Nanobody variants against an Acinetobacter antitoxin protein

The target is the antitoxin Xre/MbcA/ParS-like toxin-binding domain-containing protein from Acinetobacter.

Target sequence: MTLLEQQAVPTVVLGKSVLRAAKLLSISQSQLAIVLDMDVEAITQLQNQPELDPNSKQGKLALLLIRLYQALHALTGGDQAAMKIFLTSENRVTSGIPIHQIETMSGLISVLNFVEAIV

Starting nanobody, numbered sequentially along the chain: EVQLVESGGGLVQPGGSLRLSCAASGRTSDILFMAWYRQAPGKGRELVAGILRSGNPFYADSVKGRFTISRDNAKNTLYLQMNSLRPEDTAVYYCAAMVKQPPPYSGGRPSVKKYWGQGTLVTVSS

A model of the two together, with the target as the first chain:
Amino acid sequence: MTLLEQQAVPTVVLGKSVLRAAKLLSISQSQLAIVLDMDVEAITQLQNQPELDPNSKQGKLALLLIRLYQALHALTGGDQAAMKIFLTSENRVTSGIPIHQIETMSGLISVLNFVEAIV
Amino acid sequence: EVQLVESGGGLVQPGGSLRLSCAASGRTSDILFMAWYRQAPGKGRELVAGILRSGNPFYADSVKGRFTISRDNAKNTLYLQMNSLRPEDTAVYYCAAMVKQPPPYSGGRPSVKKYWGQGTLVTVSS
Repeated sequence: MTLLEQQAVPTVVLGKSVLRAAKLLSISQSQLAIVLDMDVEAITQLQNQPELDPNSKQGKLALLLIRLYQALHALTGGDQAAMKIFLTSENRVTSGIPIHQIETMSGLISVLNFVEAIV
Repeated sequence: EVQLVESGGGLVQPGGSLRLSCAASGRTSDILFMAWYRQAPGKGRELVAGILRSGNPFYADSVKGRFTISRDNAKNTLYLQMNSLRPEDTAVYYCAAMVKQPPPYSGGRPSVKKYWGQGTLVTVSS
């Protein structure tokens, strides 16, 4: 095992995981910035050096988004188009469109609770 | 262990209507999500509409306002009402179900298996 492999820290794992989740959910760079309460420059830095503190507000939002991805993946059998359609469609149970609702922590928690309840 | 049988496909003129049905049998109580997909000649299979166990429907942009998905839980039957049909809607339509599988061991993560029907051909032609 190389020295670099021995230094895989939780911050790097979280950063890589949230970027992968966003890609698989078809979330744009500008949308991800809003969801994680970051500016676009910070998302660019995250893409270049994927370090995100799991104890920060941004890290907690990232963990919630990853959970949402995992739940949607389970629900759809990994169908990216179905996950995108879920996020962009009016949801009468959550009273909104999930891709906009996840822009706040309370909205992200509401959408997450909805999906996890049916999986 | 879930079986899906589509019906209702056929030949119809542009502007016409068809209603597709998909009868589900087997472990239907574990179905989380049912959907209609379609595959036009030479193209990949694409999601058309889906419906969650909760009854919440979803549509691809290309069919919004023209197609309506619904489910009769008592009959375990999924429907797709297709109105204002266009030649671009010509495809084999497939019913799919995402079925919750028990975890392979105690404390393991549940998984989902996708089941498909045989398909039903819809041809929209003048």

All structures and changes in binding described here are computed, not measured.

The first mutant pairs p.Leu52Tyr in the nanobody's CDR2 with p.Val112Ile in CDR3. Leu52 sits among target Leu75, Phe86, Phe114 and Ile118, while Val112 rests on target Ala74. The pair is predicted to destabilize the complex greatly. No reliable pose emerges, so it is only a guess that tyrosine is too bulky and polar for this hydrophobic patch.

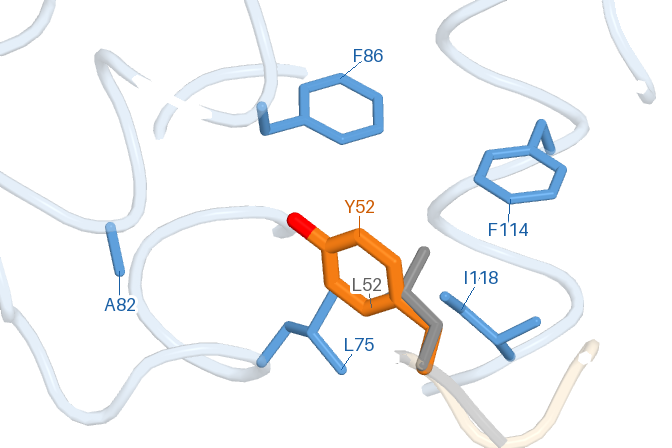
The p.Leu52Tyr site, with the old side chain gray, the new one orange, and target Leu75, Phe86, Phe114 and Ile118 blue. Only one of the repeated predictions is pictured each time, with dashes for its possible hydrogen bonds; the text goes by what most predictions agree on, which may be fewer bonds.

Again from the start, p.Arg109Asn and p.Lys114Tyr remove positive charges from CDR3. Arg109 grazes target Gln70, and Lys114 forms a salt bridge with target Asp79. The prediction is a destabilized complex. The new contacts are uncertain, but losing the salt bridge is a plausible cost.

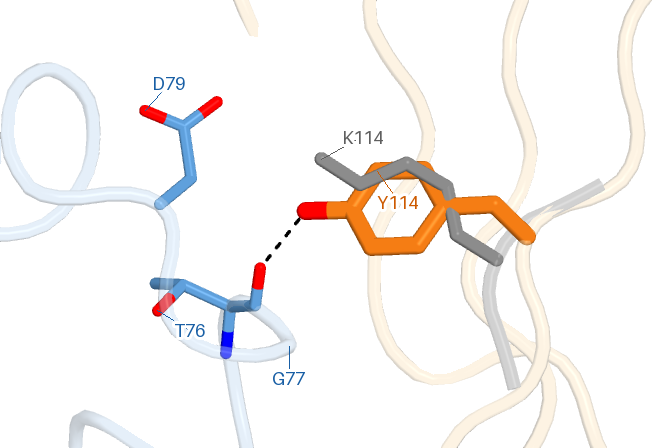
The p.Lys114Tyr site beside target Thr76, Gly77 and Asp79.

The single substitution p.Phe58Gly removes a CDR2 ring lying against target Ile85, Phe86 and Ser89. It is predicted to stabilize the complex, and this mutant becomes the working design. Gly58 only brushes target Ile85 and Ser89, while binder Leu32 gains contact with target Leu75. Removing the ring may let the nanobody settle more comfortably.

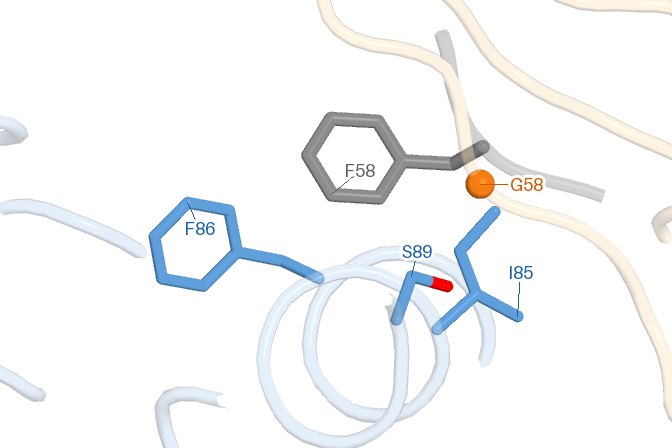
The p.Phe58Gly site with target Ile85, Phe86 and Ser89.

Next come p.Ser54Asp and p.Val112Thr. Binder Ser54 hardly reaches target Phe114, and binder Val112 now lies against target Ala74 and Gly77. Together they are predicted to stabilize the complex, and both are kept. Asp54 leans on Phe114, and Thr112 hydrogen-bonds to the Ala74 backbone. Threonine adds a hydroxyl within valine's shape, which may suit this spot, though either substitution could be responsible.

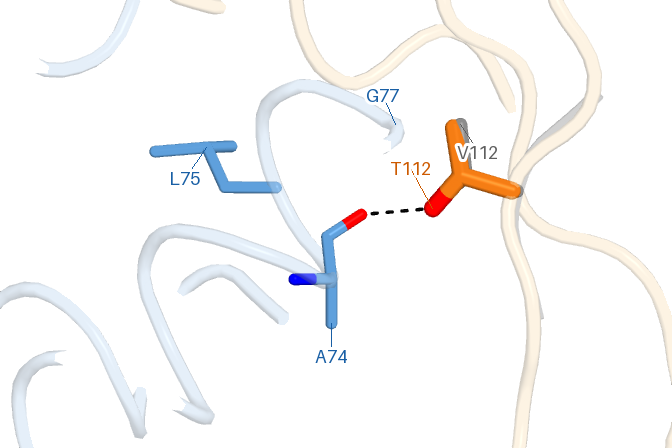
The p.Val112Thr site with target Ala74, Leu75 and Gly77.

With p.Phe33Tyr and p.Thr112Ile, the changes fall on a CDR1 ring touching target Ala82 and the threonine bonded to target Ala74. This mutant is predicted to destabilize the complex relative to the working design. Tyr33 only skims target Leu75 and Ala82, and Ile112 touches Ala74 without the hydrogen bond. Either loss could matter.

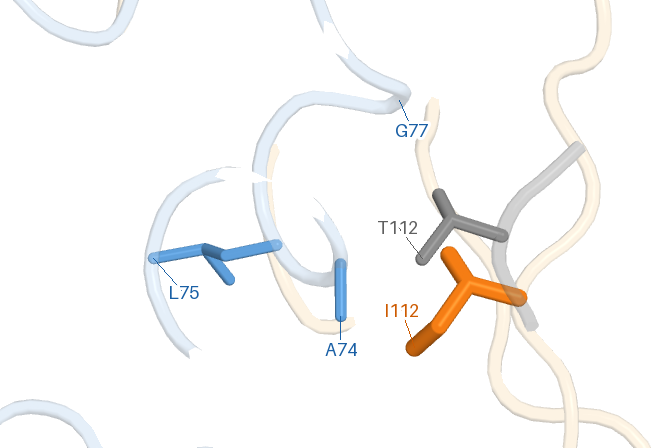
The p.Thr112Ile site beside target Ala74, Leu75 and Gly77.

In CDR2, p.Gly55Thr alters a residue with no steady target contact, and p.Tyr59Trp one that grazes target Ile85 and Ser89. Destabilization is predicted. Thr55 brushes target Arg92 and Trp59 meets target Phe86, but binder Asn56 loses its hydrogen bond to the Arg92 backbone. The added bulk may displace the loop.

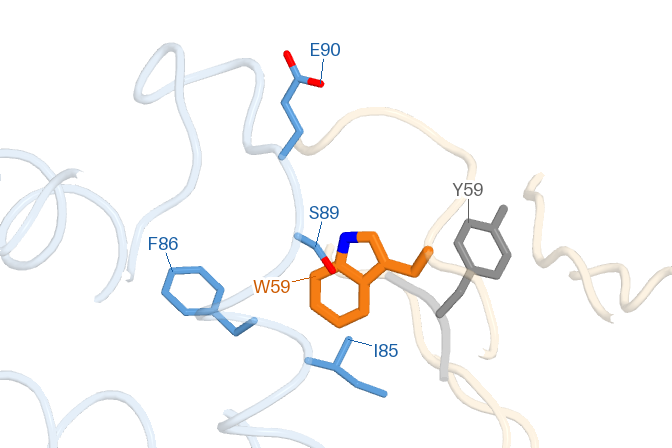
The p.Tyr59Trp site with target Ile85, Phe86, Ser89 and Glu90.

Another mutant combines p.Leu32Gln, at a contact with target Leu75, and p.Gly50Ile, just within reach of target Ile85. Predicted stability is essentially unchanged, so the working design stands. Gln32 keeps its contact and hydrogen-bonds to the backbone of target Ile118, while Ile50 presses against Ile85. Binder Phe33 shifts from target Ala82 to Leu75 and Thr76, and binder Leu52 loses target Leu75 and Ile118. Gains and losses seem to cancel.

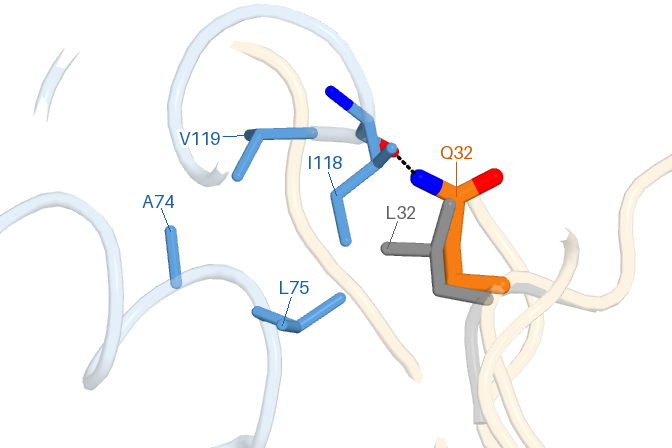
The p.Leu32Gln site among target Ala74, Leu75, Ile118 and Val119.

The substitutions p.Phe33Asn and p.Asp54Lys replace side chains resting on target Ala82 and Phe114, respectively. They are predicted to destabilize the complex severely. Asn33 hydrogen-bonds to the backbone of target Leu75, Lys54 merely grazes target Arg92 and Ile118, and binder Leu32 gains contact with Ile118. Lost hydrophobic packing and a positive charge near Arg92 could both contribute.

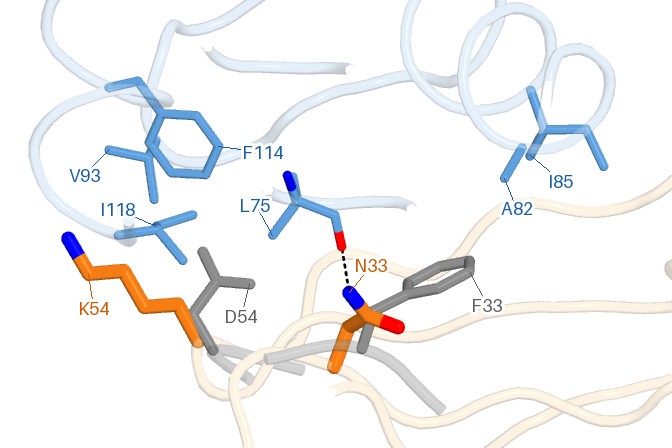
The p.Asp54Lys and p.Phe33Asn sites with target Leu75, Ala82, Phe114 and Ile118.

Within CDR1, p.Leu32Phe and p.Phe33Met change neighbors that touch target Leu75 and Ala82, respectively. A large destabilization is predicted. The mutant cannot be placed reliably on the target, so contacts offer no explanation and neither substitution can be singled out.

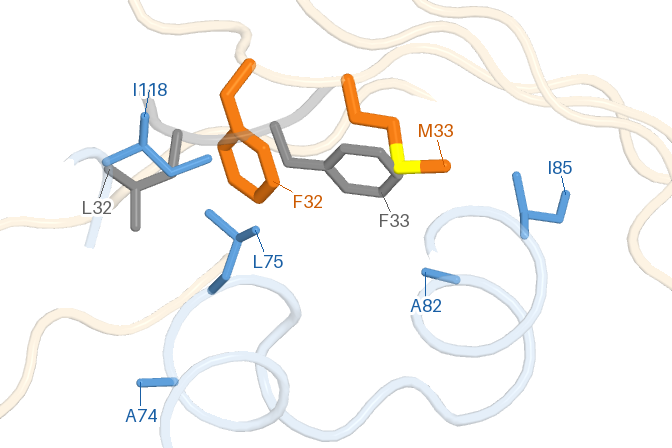
The p.Leu32Phe and p.Phe33Met sites near target Leu75, Ala82 and Ile118.

The next pair is p.Asp54Asn, against target Phe114, and p.Met98Tyr, where CDR3 meets target Thr76. The complex is predicted to be about as stable as before, and neither is kept. The Asn54 backbone hydrogen-bonds to target Arg92, Tyr98 retains Thr76 and bonds to target Asp79, and binder Asn56 adds a bond to the backbone of target Glu90. These bonds may only repay the cost of stripping water from polar groups.

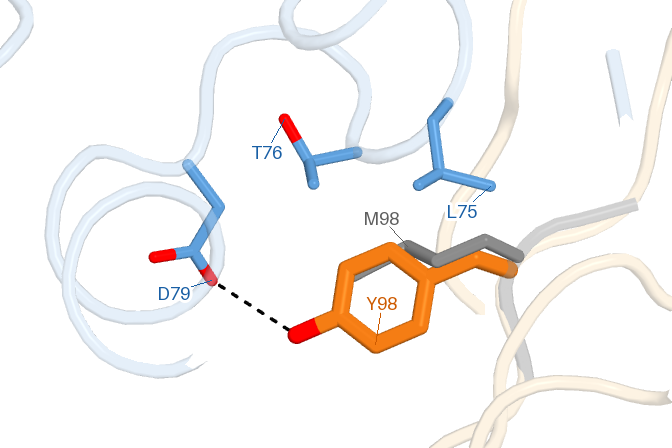
The p.Met98Tyr site with target Leu75, Thr76 and Asp79.

Starting residues return with p.Asp54Ser and p.Gly58Phe, replacing the aspartate on target Phe114 and the glycine that skims target Ile85 and Ser89. The reversal is predicted to destabilize the complex. Ser54 still touches Phe114 and Phe58 meets Ile85, but binder framework residue Leu47 loses target Ala81. This fits the idea that a ring at position 58 hinders seating.

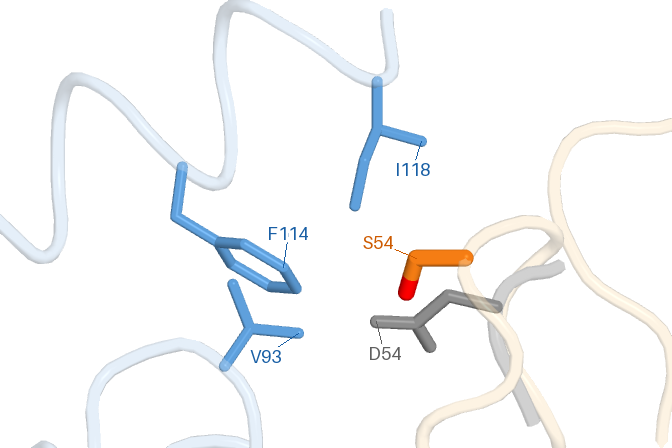
The p.Asp54Ser site beside target Val93, Phe114 and Ile118.

The substitutions p.Gly55Arg and p.Asn56Gly are adjacent in CDR2. Gly55 has no steady partner, whereas Asn56 lies against target Asn91 and bonds to the backbone of target Arg92. The predicted effect is strongly destabilizing. Arg55 reaches target Val93 and Phe114, and binder Thr112 gains target Leu75, but Gly56 only brushes target Glu90 and Arg92, and binder Asp54 loses Phe114. The new packing apparently cannot replace the loop's former anchoring.

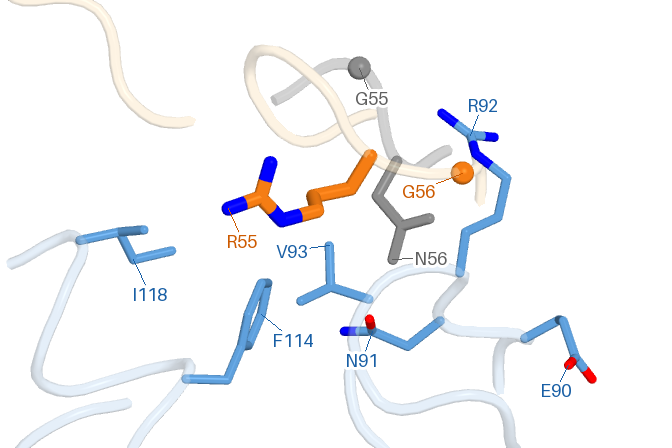
The p.Asn56Gly and p.Gly55Arg sites with target Asn91, Arg92, Val93 and Phe114.

In the following mutant, p.Phe33Tyr adds a hydroxyl to the ring on target Ala82, and p.Gly58Ala adds a methyl near target Ile85 and Ser89. Predicted stability hardly moves, and the working design is retained. Tyr33 contacts target Leu75 and Ala82, and Ala58 rests on Ile85. Tyrosine's apparent tolerance here casts suspicion on p.Thr112Ile in their earlier pairing.

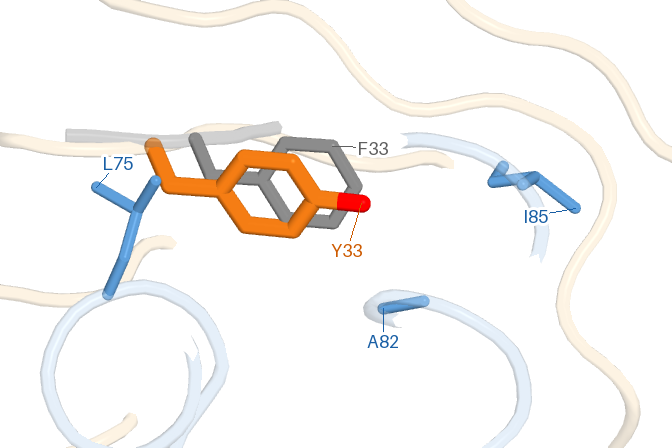
The p.Phe33Tyr site with target Leu75, Ala82 and Ile85.

With p.Asn56Lys and p.Gly58Thr, the binder changes its contact with target Asn91 and Arg92 and its light touch on target Ile85 and Ser89. This is predicted to destabilize the complex greatly. No trustworthy pose results, though repulsion from Arg92 or crowding by the branched threonine are possible causes.

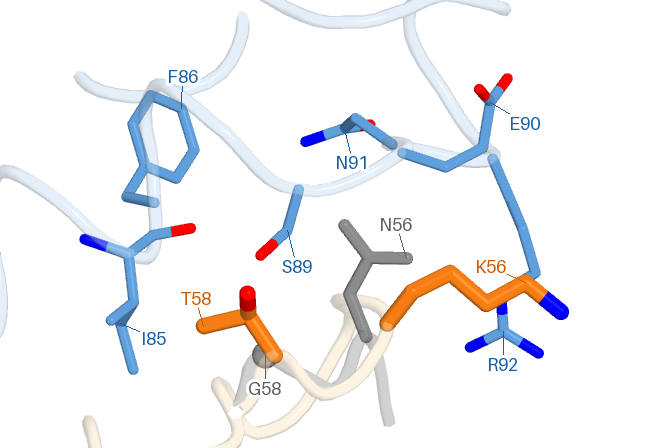
The p.Asn56Lys and p.Gly58Thr mutant laid onto the earlier design's pose, with target Ile85, Ser89, Asn91 and Arg92.

Methionines enter through p.Phe33Met and p.Leu52Met. Phe33 touches target Ala82, and Leu52 lies among target Leu75, Phe86, Phe114 and Ile118. The pair is predicted to stabilize the complex and joins the working design. Both methionines keep the same partners, so contacts alone do not explain the gain, although flexible side chains may fit more snugly. The result also suggests that p.Leu32Phe, alone or in combination, was the earlier difficulty in CDR1.

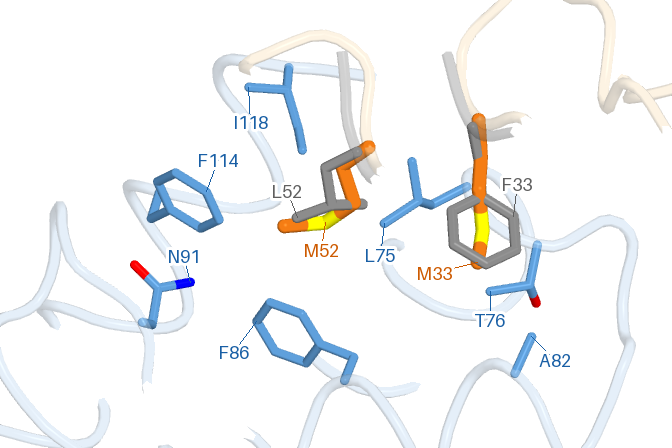
The p.Leu52Met and p.Phe33Met sites with target Leu75, Ala82, Phe86, Phe114 and Ile118.

The substitution p.Tyr59Phe, at the fringe of target Ile85 and Ser89, comes with p.Thr112His, where threonine bonds to the backbone of target Ala74 and touches target Gly77. The model predicts a sharply destabilized complex. Phe59 stays peripheral and His112 scarcely reaches Ala74, although binder Met33 and Met98 gain target Thr76 and Gly77, respectively. Losing threonine's close fit and hydrogen bond is the likelier cause.

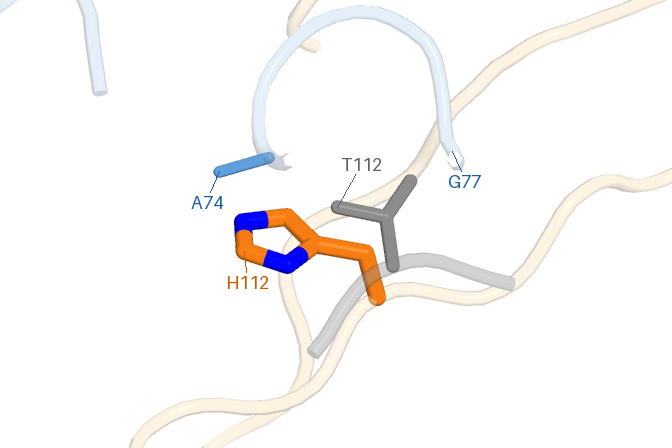
The p.Thr112His site beside target Ala74 and Gly77.

The pair p.Asp54Trp and p.Asn56Leu replaces polar residues that contact target Phe114 and the target's Asn91–Arg92 loop segment. It is predicted to destabilize the complex. Trp54 spreads across target Leu75, Phe86, Phe114 and Ile118, Leu56 meets target Glu90, and their backbones bond to those of Arg92 and Glu90, respectively. Binder Met33 and Met98 also gain contacts. However, binder Met52 loses Leu75 and Phe114, and binder Arg53 loses its bond to the Ile118 backbone. Tryptophan may compete for a patch already well occupied.

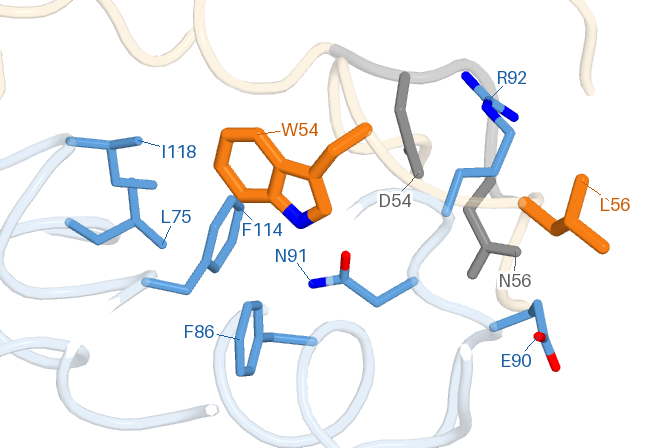
The p.Asp54Trp and p.Asn56Leu sites, with the old binder laid onto the new pose, near target Leu75, Phe86, Glu90, Arg92 and Phe114.

The best design overall carries p.Phe33Met, p.Leu52Met, p.Ser54Asp, p.Phe58Gly and p.Val112Thr. Together these are predicted to stabilize the complex greatly relative to the start, with a confidently modelled interface.

Final sequence: EVQLVESGGGLVQPGGSLRLSCAASGRTSDILMMAWYRQAPGKGRELVAGIMRDGNPGYADSVKGRFTISRDNAKNTLYLQMNSLRPEDTAVYYCAAMVKQPPPYSGGRPSTKKYWGQGTLVTVSS

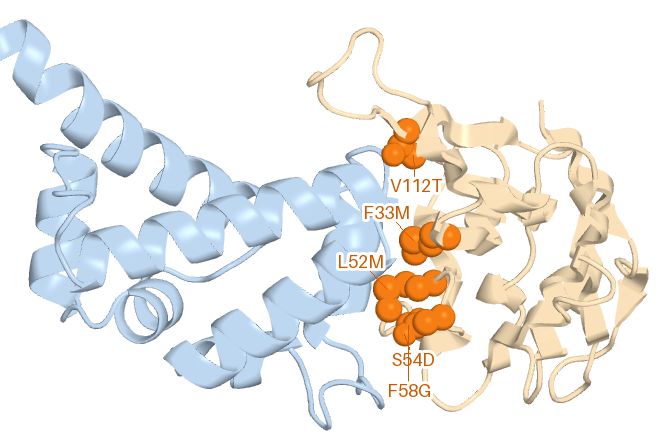
The whole final complex, with the target pale blue, the binder pale orange and side chains that differ from the start as orange spheres.

Against this target, the predictions favor flexible hydrophobic side chains at the center: binder Met52 against target Leu75, Phe86, Phe114 and Ile118, and binder Met33 on target Ala82, supported by binder Leu32, Leu47 and Met98. Around them, they favor compact polar residues that bond to the target backbone, with binder Asn56 reaching target Arg92 and binder Thr112 reaching target Ala74. Binder Tyr37 and Lys114 supply partners for target Asp79. On the binder, position 58 does best small, as glycine or perhaps alanine, and position 54 as aspartate or perhaps asparagine.

The predictions disfavor aromatic rings at binder positions 32, 52 and 58, positive charges at 54 to 56, and larger residues at 112, though most of this evidence comes from paired substitutions. Extra contacts bring little predicted benefit when they displace those already in place.